The target is a bacterial protein containing a cyclic nucleotide-binding domain. The site of interest is mostly helical, with an adjoining acidic loop, and the binder is an 89-residue miniprotein that meets it with its second and third helices. Every structure and outcome here is a computational prediction, and none comes from an assay.

Target sequence: MAEDDSGRQAPVDGADARALLAEIDLFRGLPPEHLERLIAIGKEREYAKNDTIFSEGDVGDTFYLILSGAVRISRIVPGMGEEALAVLRPPAYFGEMSLIDDDPRSATAIVHERCTLFEISRRDLEDLLFVDRDLAYELLWKFVRTLSRRLRATNDKMTFLATTGKF

Starting binder sequence: MSDEFEDFDEEELEFDEELEEELEENGPEDPEEFIDYVEEELEEMVEDYVDELDDDDSDDDEAREAFMKIIRLATIVKRVFIKFEAIIQ

Folding the sequences together gives this model.
């Protein structure tokens, strides 16, 4: 017989989600009250193995955090089928580029192992930042620092390749 | 009819569009200097945004405009560096 719903809302879903969110680099260090506001605008959703979360070419507007399970990032090659590029496991996130650019999804995201995702839409995040100045300040500063770190890492990689490739 | 863009030189609108196109086609001339510039501009934009969120409840348009400047610069920078990663790979 199928499982009863009330048994699955057992003791620790909210606490586990908060603990996992607090370990994700973008949110680490936020005061608990700010984490609560982010939790309040997001939605947890369970997915079954092989569900498609989004397809290559879709317009992306949602940022995903993996709370449990696994998501595989794939390309679907016509005539050849699926080519898996990566498998992501907690603590991990994907789709953060939807906050920054208008490019279509460059790959398909498929549930590799039954998972719970925490989903934040760009619109809901923007609305929160407009009304919660302290949270906006803290998140925007972490975003700036994260972007700067990635730019420097990319620049270091380009410098390394240019100097070794010039030989 | 030569020059709506020159008339719109009311501070920096023309330079932002031309800079974006140049960076996407050619990349930054000095990447370390460009990264320093981006950090400084984003820091100023965050401070401007927070100032617009002050207790002035009549200017949501100005607060949104300040927020969108942050997002737009971040978007341009990401496009530039993703394009260069693809070239290097």
């Amino acid at each position: 017989m199928a499982e009863d719903d009330s048994g699955r809302q057992a003791p620790v879903d909210g606490a586990d989600a908060r603990a996992l969110l607090a370990e994700i680099d973008l949110f680490r260090g936020l005061p608990p009250e700010h984490l609560e506001r982010l939790i309040a605008i997001g939605k947890e959703r369970e997915y079954a193995k092989n569900d498609t979360i989004f397809s290559e070419g879709d317009v992306g507007d949602t940022f995903y955090l993996i709370l449990s399970g696994a998501v595989r990032i794939s390309r679907i090659v016509p005539g050849m089928g699926e080519e898996a590029l990566a498998v992501l496991r907690p603590p991990a996130y994907f789709g953060e580029m939807s906050l920054i650019d208008d490019d279509p999804r460059s790959a398909t995201a498929i549930v590799h192992e039954r998972c719970t995702l925490f989903e934040i839409s760009r619109r809901d995040l923007e609305d929160l930042l407009f009304v919660d100045r302290d949270l906006a300040y803290e998140l925007l500063w972490k975003f700036v620092r994260t972007l700067s770190r990635r730019l420097r890492a990319t620049n270091d990689k380009m410098t390394f390749l240019a100097t070794t490739g010039k030989f | 009819m030569s020059d709506e863009f020159e008339d719109f030189d009311e501070e920096e609108l023309e330079f932002d569009e031309e800079l974006e196109e140049e960076l996407e086609e050619n990349g930054p001339e000095d990447p370390e200097e460009f990264i320093d510039y981006v950090e400084e501009e984003l820091e100023e934009m965050v401070e401007d945004y927070v100032d617009e969120l002050d207790d002035d409840d009549s200017d949501d348009d100005e607060a949104r405009e300040a927020f969108m400047k942050i997002i737009r610069l971040a978007t341009i920078v990401k496009r530039v560096f993703i394009k260069f990663e693809a070239i290097i790979q």

All changes are made in the binder, and residues numbered above 89 belong to the target. Each design is built from the running best and compared with it, beginning with the starting sequence.

Problem: What happens when Phe67Leu and Ala74Leu are made together in helix 3?

Solution: The pair is predicted to weaken binding and is dropped. Phe67 lies against the target's Glu126, Phe130 and Leu140, while Ala74 only grazes Ile100 and Leu147. The variant has no reliable modelled placement, so its contacts are unknown. Losing the broad ring at 67 or adding bulk at 74 could be responsible.

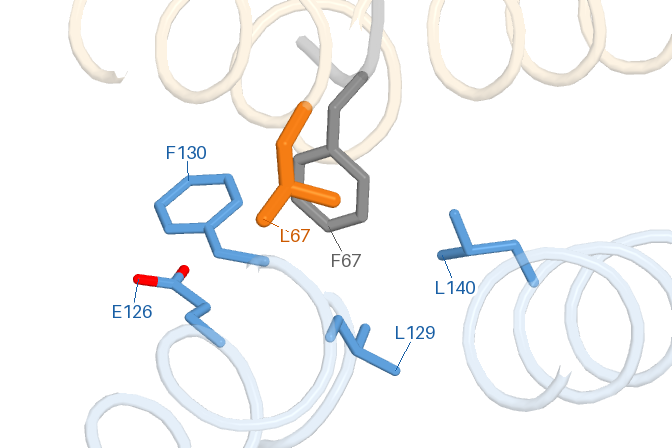
Phe67Leu near Glu126, Leu129, Phe130 and Leu140, with the old side chain in gray, the new one in orange and target residues in blue. In every panel, a dashed line is a polar contact in that particular model; the text goes by what most predictions agree on, which may be fewer bonds.

Problem: How does Tyr49Phe, which removes a hydroxyl from helix 2, affect the design?

Solution: It is predicted to improve binding and becomes the running best. Tyr49 hydrogen-bonds to the target's Leu129 backbone and rests against Phe130 and Leu140. Phenylalanine gives up the bond but keeps both nonpolar contacts, suggesting that the ring matters more than the hydroxyl in this greasy patch. Elsewhere, the binder's Glu39 and Glu43 gain salt bridges to Arg145, which may also contribute.

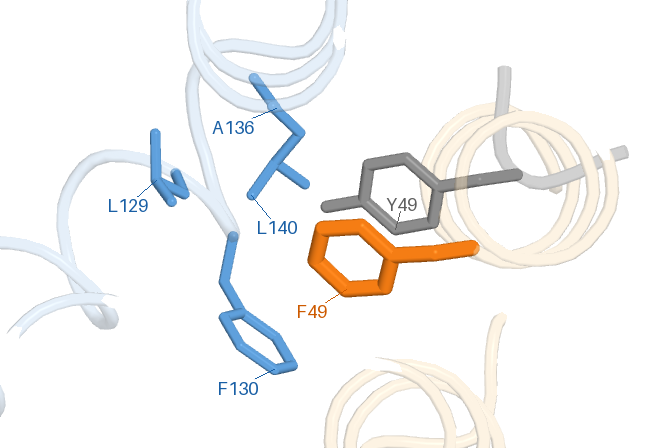
Tyr49Phe beside the target's Leu129, Phe130, Ala136 and Leu140.

Problem: What comes of combining Ile71Val, Lys78Ser and Phe81His along helix 3?

Solution: The calculation favors the trio, and all are carried forward. Residue 71 moves from touching the target's Ile100, Asp101 and Asp102 to touching Asp102 and Arg122. Ser78 replaces the lysine's salt bridge to Asp101 with a hydrogen bond and loses contact with Met97. His81 keeps the phenylalanine's contacts with Leu151 and Thr154, reaches Arg150 and hydrogen-bonds to Thr154. A polar ring plausibly suits these partly polar surroundings, but no change can be credited alone.

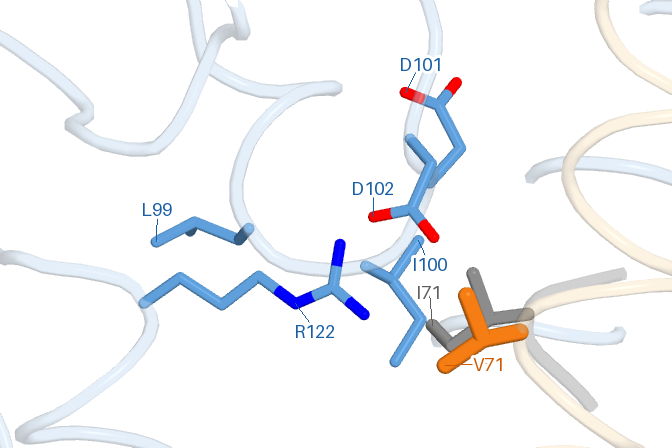
Ile71Val with the target's Ile100, Asp101, Asp102 and Arg122.

Problem: What is the effect of enlarging two valines with Val46Phe and Val80Ile?

Solution: Binding is predicted to be severely impaired, so both valines stay. Val46, in helix 2, sits against the target's Leu140, and Val80, in helix 3, just brushes Leu151. The calculation cannot settle on a bound arrangement for the variant. A phenyl ring may be too large for the space at 46, although a cost from Ile80 cannot be excluded.

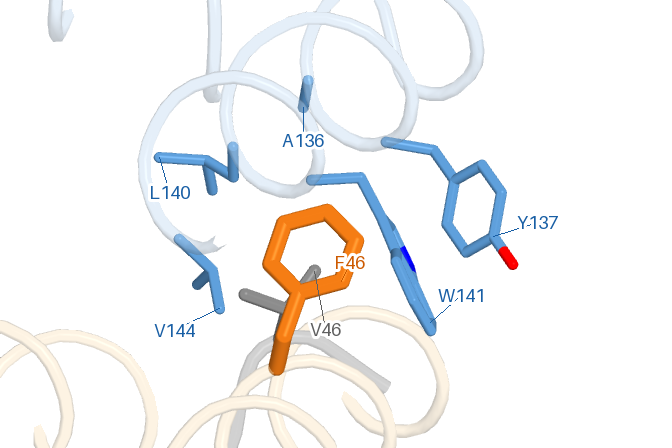
Val46Phe, laid onto the earlier design's pose, near the target's Tyr137, Leu140, Trp141 and Val144.

Problem: How does the binder respond to Asp54Asn in helix 2 together with Ile70Val in helix 3?

Solution: This design is strongly disfavored by the calculation and is set aside. Asp54 forms a salt bridge with the target's Arg133, which neutral asparagine cannot reproduce. Ile70 only just reaches Leu140, and valine is shorter still. Either loss could matter, and there is no dependable model of the new complex to tell them apart.

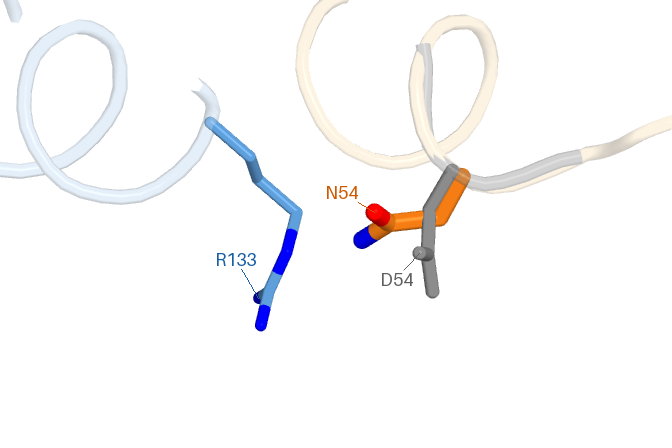
Asp54Asn next to the target's Arg133.

Problem: What do Phe49Met in helix 2 and Arg79Tyr in helix 3 do together?

Solution: They are predicted to diminish binding greatly, and neither is kept. Phe49 nestles against the target's Phe130 and Leu140, and Arg79 makes a salt bridge with Asp103. The variant's position on the target is uncertain. Chemically, it trades a flat ring for a flexible chain and removes a positive charge beside the acidic loop, and both could be costly.

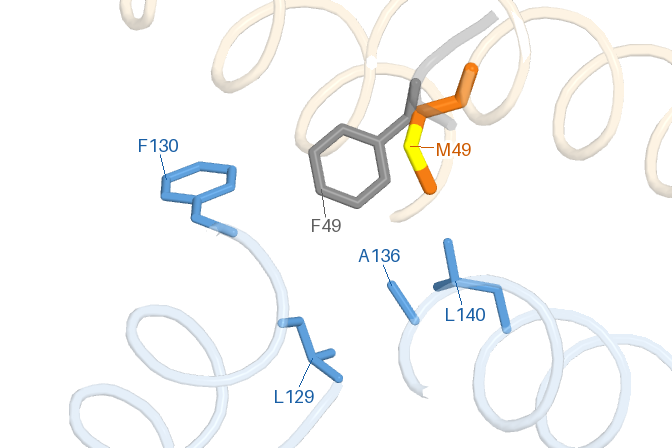
Phe49Met among the target's Leu129, Phe130, Ala136 and Leu140.

Problem: What if Arg79Lys, which preserves the charge, is made alone?

Solution: The change is predicted to be harmful, so arginine remains. Arg79 lies against the target's Asp103 and pairs with its charge, whereas Lys79 holds no consistent contact with the target. Positive charge alone appears insufficient. Arginine's longer reach and broad guanidinium group probably suit this aspartate, and tyrosine also lacks that group.

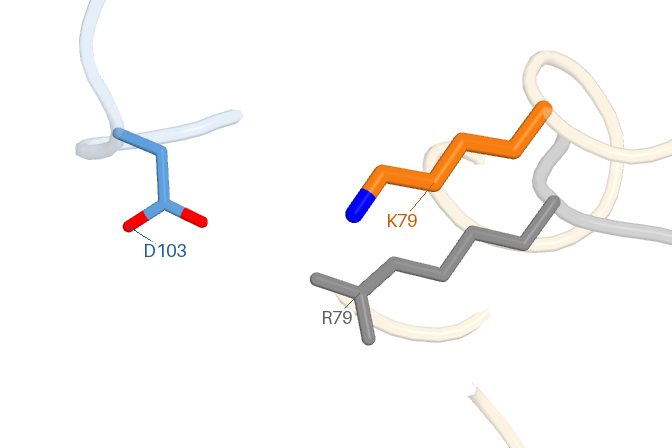
Arg79Lys beside the target's Asp103.

Problem: How do two new rings in helix 3, Ile70Phe and Val80Phe, fare?

Solution: Together they are predicted to strengthen binding, and they join the running best. Where Ile70 skims the target's Leu140, Phe70 settles against Leu140, Phe143 and Val144. Phe80, like the valine before it, only brushes Leu151. The binder loses some contacts elsewhere, including a hydrogen bond from Thr75 to the Asp102 backbone. Fuller coverage of the hydrophobic surface by Phe70 is the likeliest explanation for the gain, though it is not tested alone.

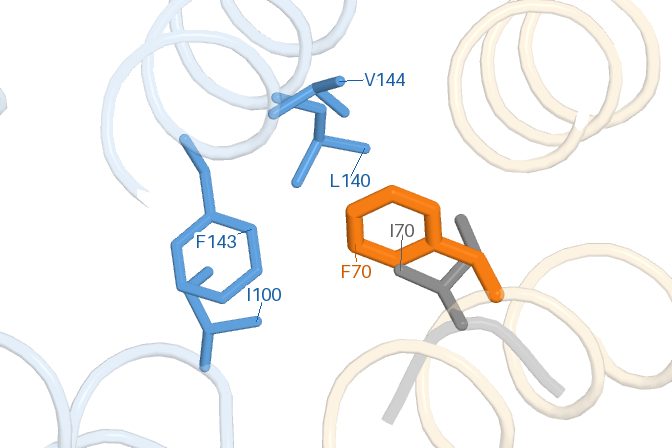
Ile70Phe with the target's Ile100, Leu140, Phe143 and Val144.

Problem: What follows from Phe67Tyr and Phe84Leu, both in helix 3?

Solution: The pair is predicted to boost binding and is carried forward. Tyr67 retains the phenylalanine's contacts with the target's Glu126, Leu129 and Phe130 and adds Leu140. Leu84 touches Thr154 and Met158 just as Phe84 does, and the binder's Phe70 now also reaches Ile100. Alongside the earlier leucine design, this suggests that 67 suits an aromatic ring, while 84 can do without one. Their separate contributions are unknown.

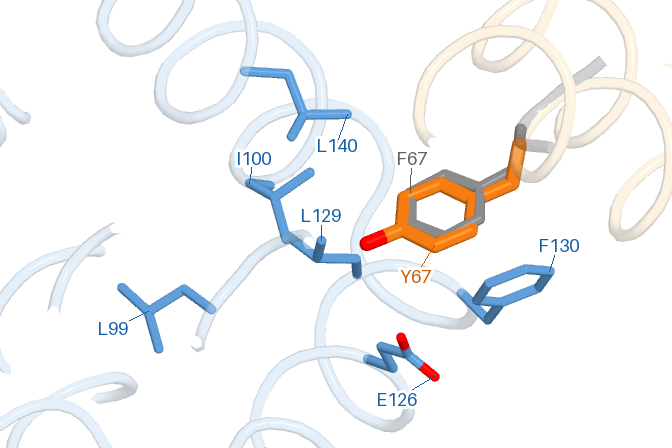
Phe67Tyr near the target's Glu126, Leu129, Phe130 and Leu140.

Problem: What is the result of Leu42Phe and Phe49Arg in helix 2, with Arg64Met in helix 3?

Solution: The calculation heavily disfavors this combination, and it is discarded. Leu42 contacts the target's Val144, Phe49 contacts Phe130 and Leu140, and Arg64 leans on Phe130 while forming a salt bridge with Glu126. No trustworthy complex emerges for the variant. Possible causes are crowding at 42, a charge in the nonpolar patch at 49, and the loss of charge at 64.

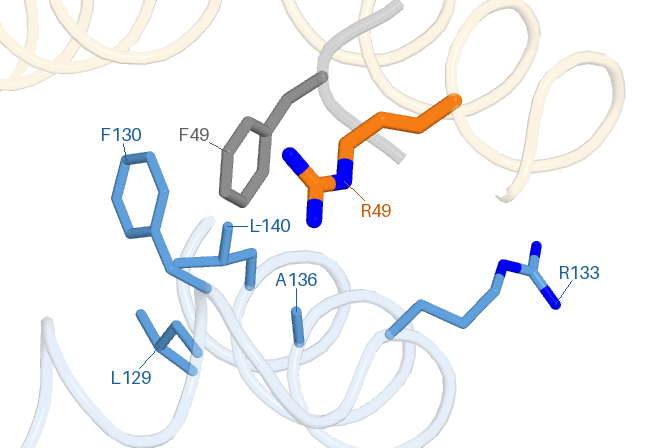
Phe49Arg, laid onto the earlier design's pose, near the target's Leu129, Phe130, Arg133 and Leu140.

Problem: What does a small polar side chain do in helix 2, with Ile35Thr?

Solution: It is predicted to be harmless but brings no clear gain, so Ile35 stays. Threonine keeps the isoleucine's contacts with the target's Leu151 and Arg152, touches Ser148 and hydrogen-bonds to Asn155. The binder's Glu85 also gains a salt bridge to Lys157. The extra contacts do not explain the level result, though new polar bonds often only replace bonds to water.

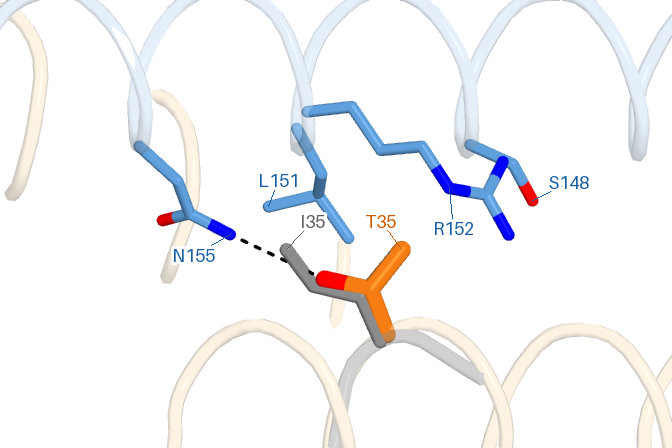
Ile35Thr with the target's Ser148, Leu151, Arg152 and Asn155.

Problem: How does helix 3 take Val77Met together with Ser78Lys, which restores the starting lysine?

Solution: Predicted binding is about the same, and the running best is unchanged. Met77 extends beyond the valine's contact with the target's Leu147 to Ser148 and Leu151. Lys78 touches Met97, as Ser78 now does, and recovers the salt bridge to Asp101. However, the binder's Glu85 loses its contact and hydrogen bond with Thr154, so gains and losses may cancel.

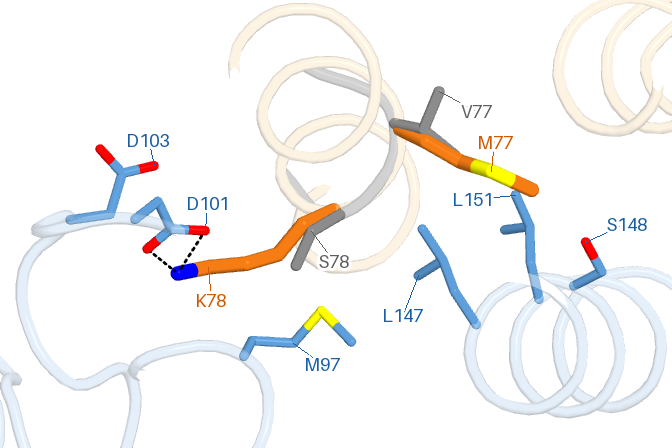
Ser78Lys and Val77Met near the target's Met97, Asp101, Leu147, Ser148 and Leu151.

Problem: What happens with Val46Leu in helix 2 and Leu84His in helix 3?

Solution: Binding is predicted to weaken sharply, and both are left behind. Leu46 adds the target's Trp141 to the valine's contacts with Tyr137 and Leu140, while His84 keeps Met158 but loses Thr154. Elsewhere the binder's Glu39 parts from Ser148, Phe70 from Ile100 and His81 from Leu151. Extra bulk at 46 may push the helices out of place, consistent with the phenylalanine design, or polar histidine may suit 84 poorly.

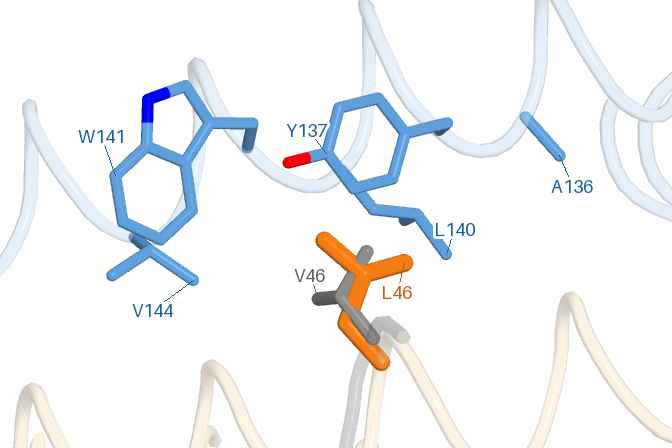
Val46Leu beside the target's Tyr137, Leu140, Trp141 and Val144.

Problem: What difference does Ile88Leu make at the end of helix 3?

Solution: The calculation is essentially indifferent, and isoleucine is retained. Both side chains rest against the target's Lys157 and Met158. They have the same size and similar hydrophobicity, so the branching pattern seems to matter little here.

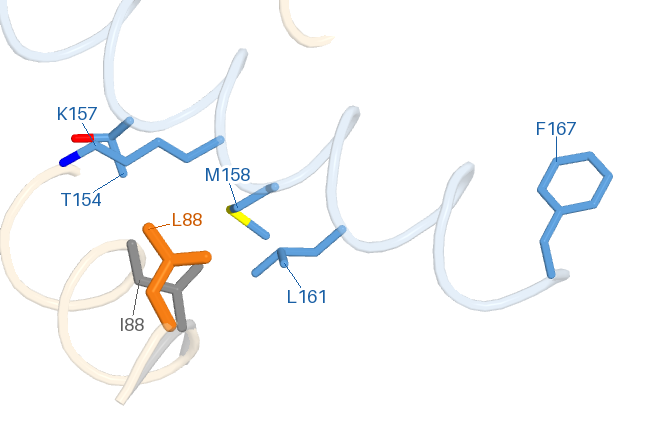
Ile88Leu near the target's Lys157, Met158 and Leu161.

Problem: How do Asp16Leu in helix 1 and Glu47Asp in helix 2 affect the design?

Solution: They are predicted to leave binding largely unchanged and are not adopted. Residue 16 has no lasting contact with the target in either form, and both acids at 47 merely graze Tyr137 and Trp141. These positions probably lie too far outside the main interface to matter much.

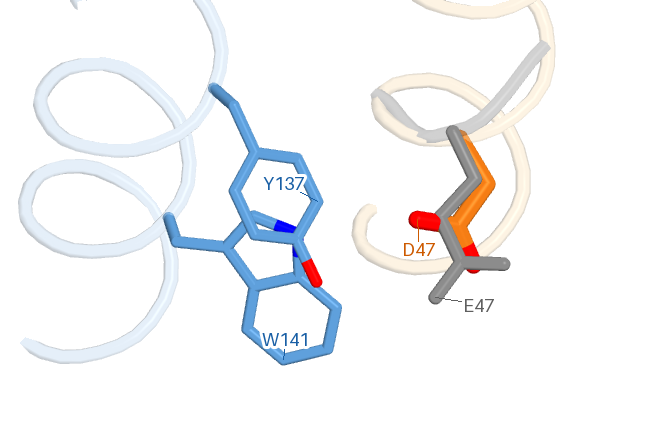
Glu47Asp next to the target's Tyr137 and Trp141.

The overall best design carries Tyr49Phe, Phe67Tyr, Ile70Phe, Ile71Val, Lys78Ser, Val80Phe, Phe81His and Phe84Leu. It is predicted to bind far better than the start, and its interface is modelled with confidence.

Final binder sequence: MSDEFEDFDEEELEFDEELEEELEENGPEDPEEFIDYVEEELEEMVEDFVDELDDDDSDDDEAREAYMKFVRLATIVSRFHIKLEAIIQ

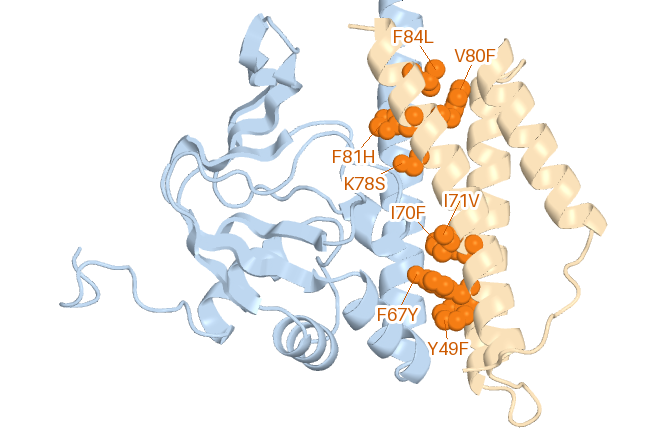
The whole final complex, with the target in pale blue, the binder in pale orange and side chains that differ from the start as orange spheres.

For this target, the predictions favor a hydrophobic core around its Phe130, Leu140 and Val144, supplied by aromatic rings at binder positions 49, 67 and 70, with leucine at 42 and a compact valine at 46. Phenylalanine is preferred to tyrosine at 49. Farther along, the favored design sets His81 against Leu151 and Thr154, with a hydrogen bond to the latter, and nonpolar side chains at 84 and 88 against Met158.

Around that core, the modelled binder matches the target's charges: Asp36 and Glu39 with Arg152, Asp54 with Arg133, Arg64 with Glu126, and Arg79 with Asp103, where lysine is a poorer substitute. Positions 16, 35, 47, 77, 78 and 88 appear to tolerate the changes tried. The predictions argue against enlarging 46, removing the rings at 49 or 67, placing histidine at 84, or neutralizing 54, 64 or 79, although each of these warnings rests on designs with more than one change.